# Binder mutations against a SiaC family protein

The target was a SiaC family regulatory phosphoprotein domain-containing protein from Cytophagales.

Target sequence: MKNIIITRSQNSPRICLEPETGQISIIGRSTTCYTKGVYEPVISQISTQFKNLSSIELNLSLVHLNTSSRRWICEIFGLLKEFQRKGSVIKVVWNYESDDIDMLEAGEDYEMIHELDFEYNAIHEDEFYKMLVAV

Starting binder sequence: NSEKEKIKDELDELADELEKALEAKGDKKGVQKVLKIAMVIFGGIDYNEEAVEELKKLLKEVSQ

Predicted structure:
Amino acid sequence: MKNIIITRSQNSPRICLEPETGQISIIGRSTTCYTKGVYEPVISQISTQFKNLSSIELNLSLVHLNTSSRRWICEIFGLLKEFQRKGSVIKVVWNYESDDIDMLEAGEDYEMIHELDFEYNAIHEDEFYKMLVAV
Amino acid sequence: NSEKEKIKDELDELADELEKALEAKGDKKGVQKVLKIAMVIFGGIDYNEEAVEELKKLLKEVSQ
């Protein structure tokens, strides 16, 4: 299967799905009012392309999530939890700006709700910005 | 199922509208409350008409 790259916009993140390596990355800002158009195809591709993988790593580097985007992120975690129940090893890497308490709390809420294995990386604002720009 | 998808779509629209209304008033605590409610309601609670009615009630209160 080939990698799937959804390019970022001003209000939607870069999303990269790499089935051959089991890697998923979501980087940037998700404040679009058309979140279904962004995330429903992503859910469909994860559901079909990652279904039988032995391990999956979801890497998130987000600065803003509007309310509907947070629901779609919940849907992604729910799908990964189903894969875990079927035997996949799931790892979540939650990268956040070191002074962004709201984003840290969001990650902690997702971990509590879905009971997946989260790794938290606090990243200084300048370094986080360089990461966002590179995509 | 189709009924759950319609409820999810309506909840998304209500939650984003509520968030925008709170931002317009400068109510940062209200925005965080909506985001927390979304995490709990959408992530762990059945999508139903009761959740829709609760968000409609909140939106009406914020809009007054």

All structures and outcomes below reflect computational predictions of the interface, not laboratory measurements.

## 1. M39D/F42Q

M39D/F42Q was a poorer predicted binder than the starting design, which remained the baseline. Binder M39 had rested against target D109 and Y110, and binder F42 against target R71. The variant could not be placed reliably, perhaps because helix 2 had lost nonpolar surface, although neither mutation was isolated.

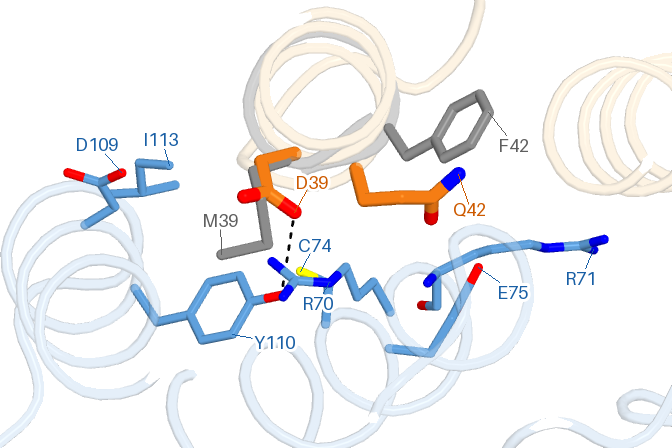
M39D/F42Q near target R71, D109 and Y110, with old side chains in gray, new ones in orange and target residues in blue. Here and below, any dashes link polar atoms that lie close in one sampled model; only those that persist from model to model count as bonds in the text.

## 2. K8W

Predicted affinity fell with K8W. In helix 1, binder K8 had formed a salt bridge with target E75 and lain against the like-charged R71. No dependable binding geometry emerged with tryptophan, suggesting that the bridge outweighed any repulsion or that the ring fitted poorly.

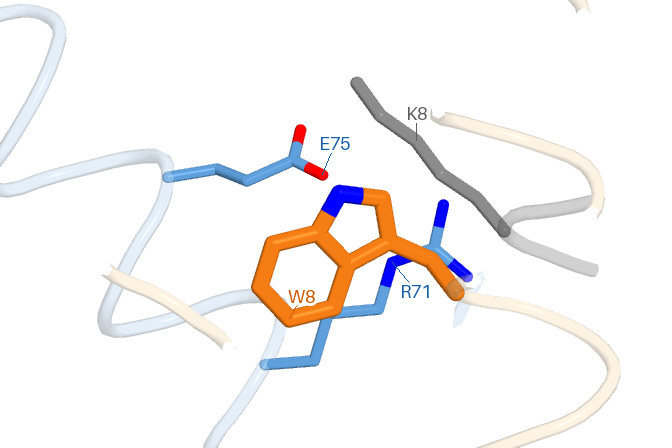
K8W beside target R71 and E75.

## 3. D9Y

D9Y weakened predicted binding. Binder D9 had formed a salt bridge with target K36, which a neutral tyrosine could not reproduce. That loss was a plausible cause, but the variant's placement was too uncertain to assign new contacts.

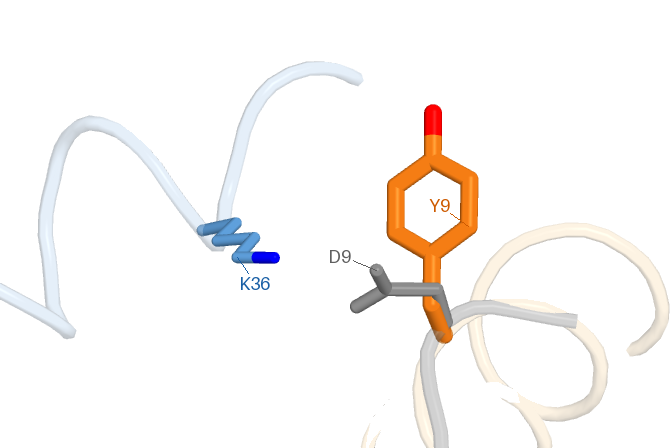
D9Y near target K36, with the variant superimposed on the earlier design's pose.

## 4. L35H

L35H was a far better predicted binder and became the baseline. The histidine in helix 2 retained leucine's contacts with target T67 and R70 and added a hydrogen bond to R70, so a polar ring appeared to suit this polar patch. Binder D16 also gained a hydrogen bond to the target T67 backbone, and binder F42 reached target T67 and R70.

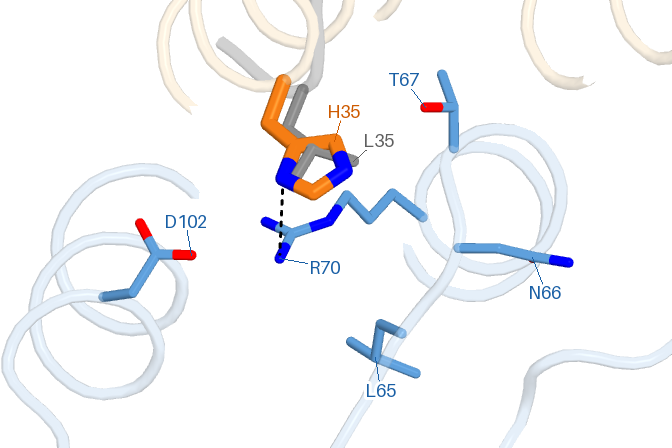
L35H with target T67, R70 and D102.

## 5. E13R/V34L

Predicted affinity rose with E13R/V34L, and both mutations were kept. Binder position 13 had no persistent target contact with either side chain, and L34, like the valine, only grazed target T67. Binder D16 lost its hydrogen bond to that threonine's backbone. These contacts did not explain the gain.

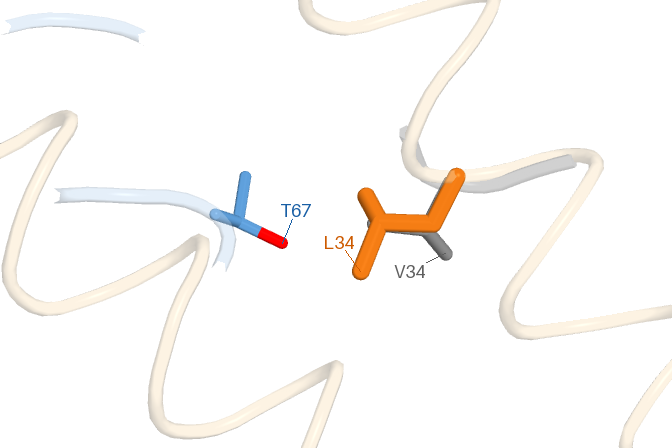
V34L beside target T67.

## 6. V40A/E54F

V40A/E54F gave stronger predicted binding and became the baseline. Neither binder position, in helices 2 and 3 respectively, engaged the target consistently before or after, leaving the improvement unexplained.

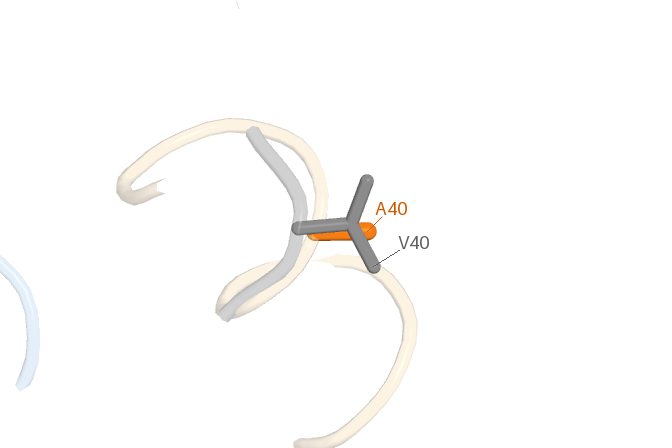
V40A, with no target residue near enough to show.

## 7. G43A

G43A left predicted affinity essentially unchanged and was not kept. The added methyl group turned a marginal contact with target I113 into nonpolar packing, apparently too small a gain to matter alone.

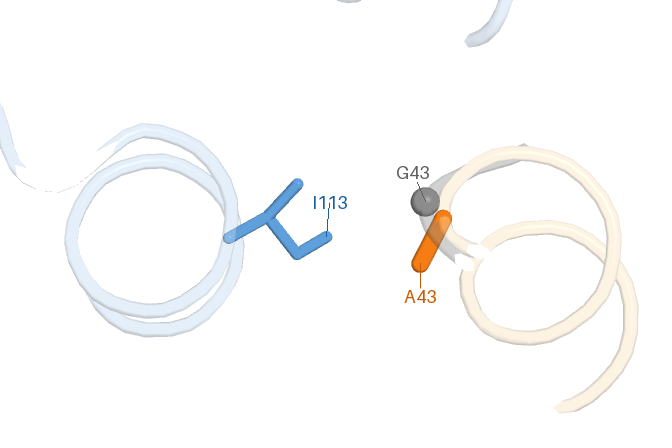
G43A next to target I113.

## 8. K60E

With K60E, predicted binding was about the same, and the baseline stood. Neither side chain at this helix 3 position made lasting contact with the target, which probably explained why a charge reversal was tolerated.

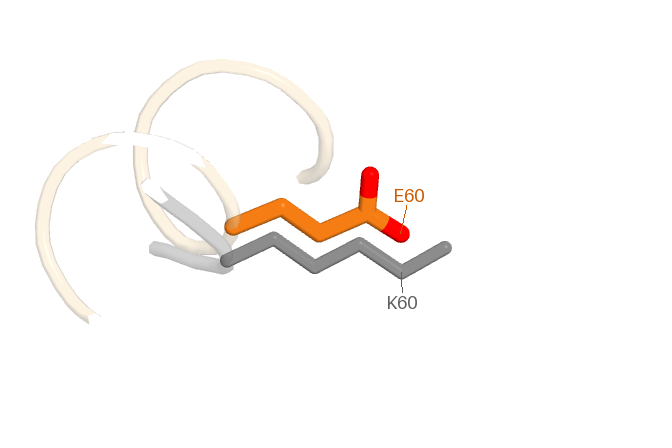
K60E, with no target residue within drawing range.

## 9. K8W/F42Q

Predicted affinity fell sharply with K8W/F42Q. Binder W8 still lay against target R71, but the salt bridge to target E75 was gone. Binder F42 had spanned target T67, R70, R71 and C74, whereas glutamine retained only C74. Binder Y47 also parted from target R71. Both the lost charge pair and the reduced packing probably contributed.

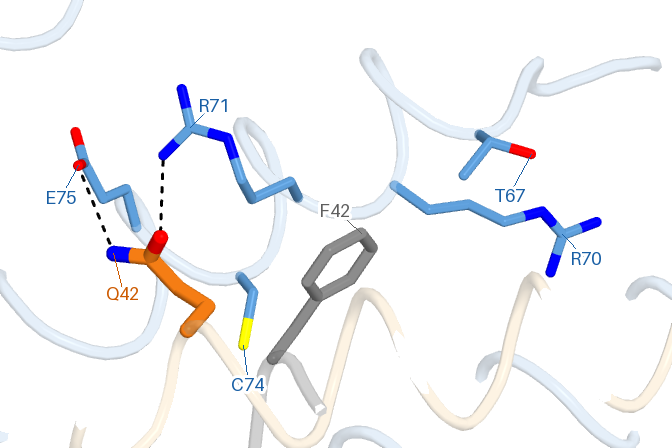
F42Q among target T67, R70, R71 and C74.

## 10. E5N/M39W

E5N/M39W was a much poorer predicted binder. Binder N5 no longer placed a like charge near target E40, and binder W39 extended methionine's contacts with target D109 and Y110 to A106 and I113. However, binder H35 lost its hydrogen bond to target R70, and binder K36 a salt bridge to target E105. The bulky indole may have disturbed these neighbors, although it was not tested alone.

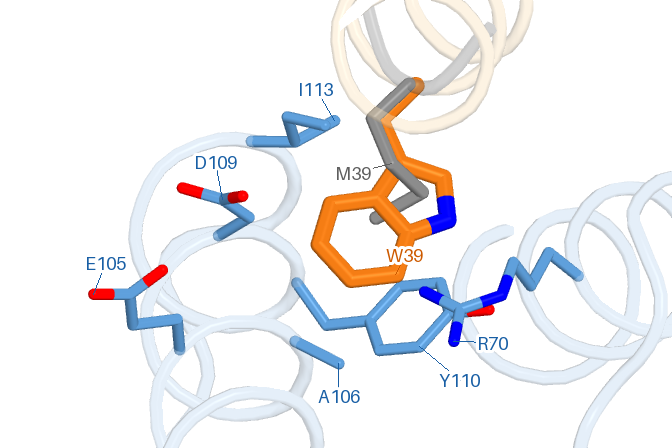
M39W with target A106, D109, Y110 and I113.

## 11. F42E/G43A

Predicted binding was weaker with F42E/G43A. Binder E42 formed a salt bridge with target R71 and still touched C74, but it gave up target T67 and R70 and approached the like-charged E75. Binder A43 only brushed target C74 and I113. Because G43A alone had been neutral, the replacement of an aromatic ring by an acid was the likelier cause.

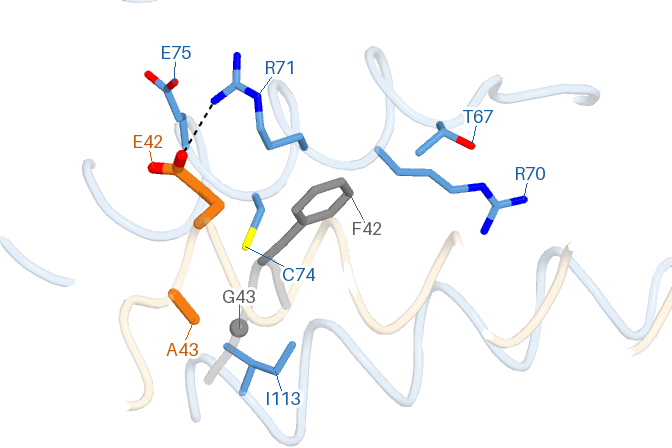
F42E/G43A near target R71, C74, E75 and I113.

## 12. E5I/E19F

E5I/E19F greatly lowered predicted affinity. Binder E19 had contacted target N66 and hydrogen-bonded to the backbone and side chain of target T67, bonds that a phenyl ring could not make. Their loss may have outweighed any relief from removing binder E5 near target E40, but the variant yielded no trustworthy complex to inspect.

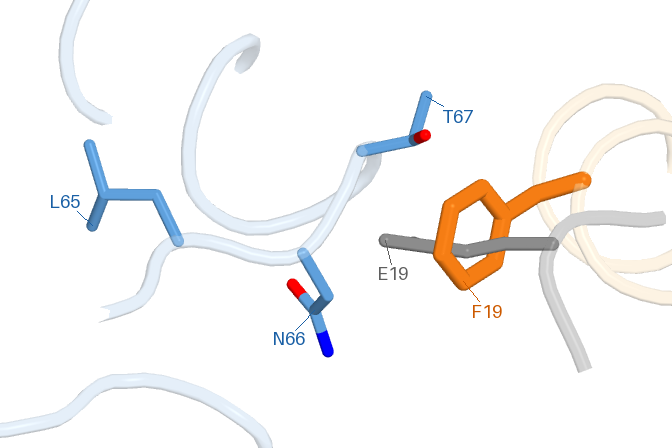
E19F beside target L65, N66 and T67.

## 13. G43A/I45G

G43A/I45G was a better predicted binder and replaced the baseline. Binder A43 settled against target I113, while binder F42 lost contact with target T67. Binder loop position 45 had no stable target contact in either form. Since G43A alone had been neutral on the same baseline, the gain appeared to require I45G, alone or with A43. Glycine might have eased the loop's geometry, but the contacts offered no explanation.

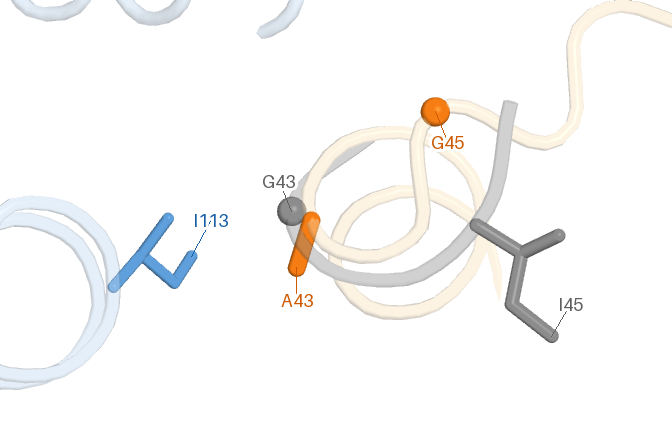
G43A/I45G with target I113.

## 14. K36L

Predicted affinity held roughly level with K36L, which was not retained. A salt bridge from binder K36 to target D109 gave way to a glancing contact, suggesting that this charge pair contributed little overall.

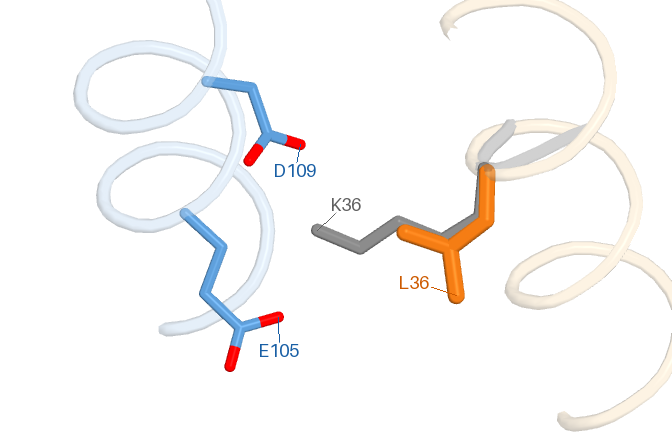
K36L near target E105 and D109.

## 15. A15P/E19K

A15P/E19K made predicted binding far weaker. Binder P15 preserved alanine's contact with target T67, but binder K19 merely skimmed that residue, losing glutamate's hydrogen bonds and its contact with target N66. Binder D16 shifted its packing from target S68 to T67, gaining a hydrogen bond there, and binder H35 lost its bond to target R70. Proline may also have strained helix 1, so neither mutation could be singled out.

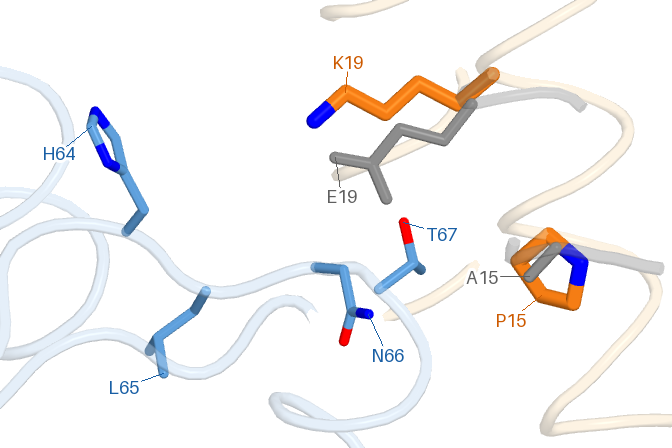
A15P/E19K alongside target N66 and T67.

## 16. D12E/E23G

Predicted affinity fell steeply with D12E/E23G. Binder E12 kept aspartate's contact with target S68 and salt bridge to R71, and added hydrogen bonds to target T35 and W72. Binder Y47 lost target R71, binder E5 moved away from target E40, and binder position 23 remained without a regular target contact. The longer acid may have displaced the binder, or glycine may have destabilized helix 1.

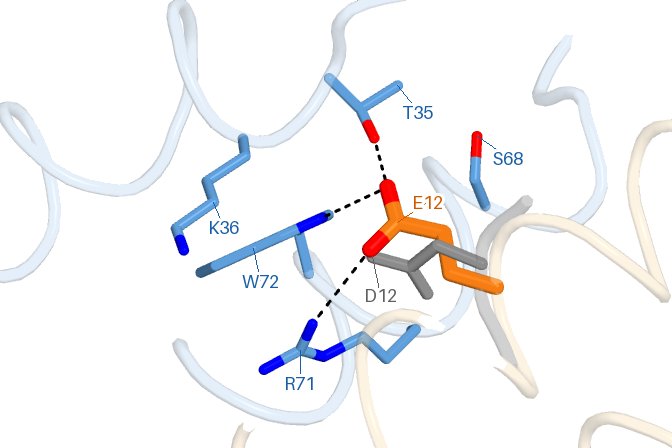
D12E among target T35, S68, R71 and W72.

## Final design and interface preferences

The best design was variant 13, carrying E13R/V34L/L35H/V40A/G43A/I45G/E54F. It was a far better predicted binder than the starting design, with a confidently modelled interface.

Final binder sequence: NSEKEKIKDELDRLADELEKALEAKGDKKGVQKLHKIAMAIFAGGDYNEEAVEFLKKLLKEVSQ

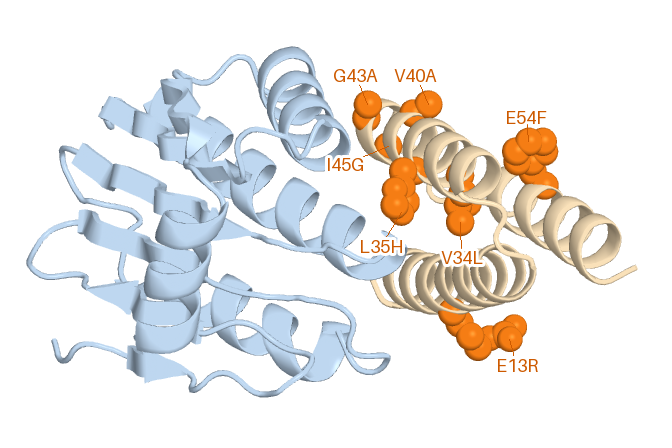
The final complex, with the target in pale blue, the binder in pale orange and side chains that differ from the start as orange spheres.

The predictions favored a charged face on binder helix 1: K8 opposite target E75, D9 opposite target K36 and D12 opposite target R71. Further along, binder D16 and E19 supplied hydrogen-bond acceptors around target T67 and S68. On helix 2, the preferred side chains were histidine at 35, bonding to target R70; flexible, nonpolar methionine at 39, against target D109, Y110 and I113; and an aromatic ring at 42, across target R70, R71 and C74. Other gains came with mutations that had little direct contact, while the charges at binder 36 and 60 appeared replaceable.

The predictions disfavored aromatic replacements for binder K8 or D9. On evidence from paired mutations only, they also disfavored losing E19, placing a polar residue at 42 or an acid or bulky ring at 39, lengthening D12, and introducing proline or glycine into helix 1. Added contacts did not reliably raise predicted affinity, particularly when existing ones around target T67, R70 and R71 were lost.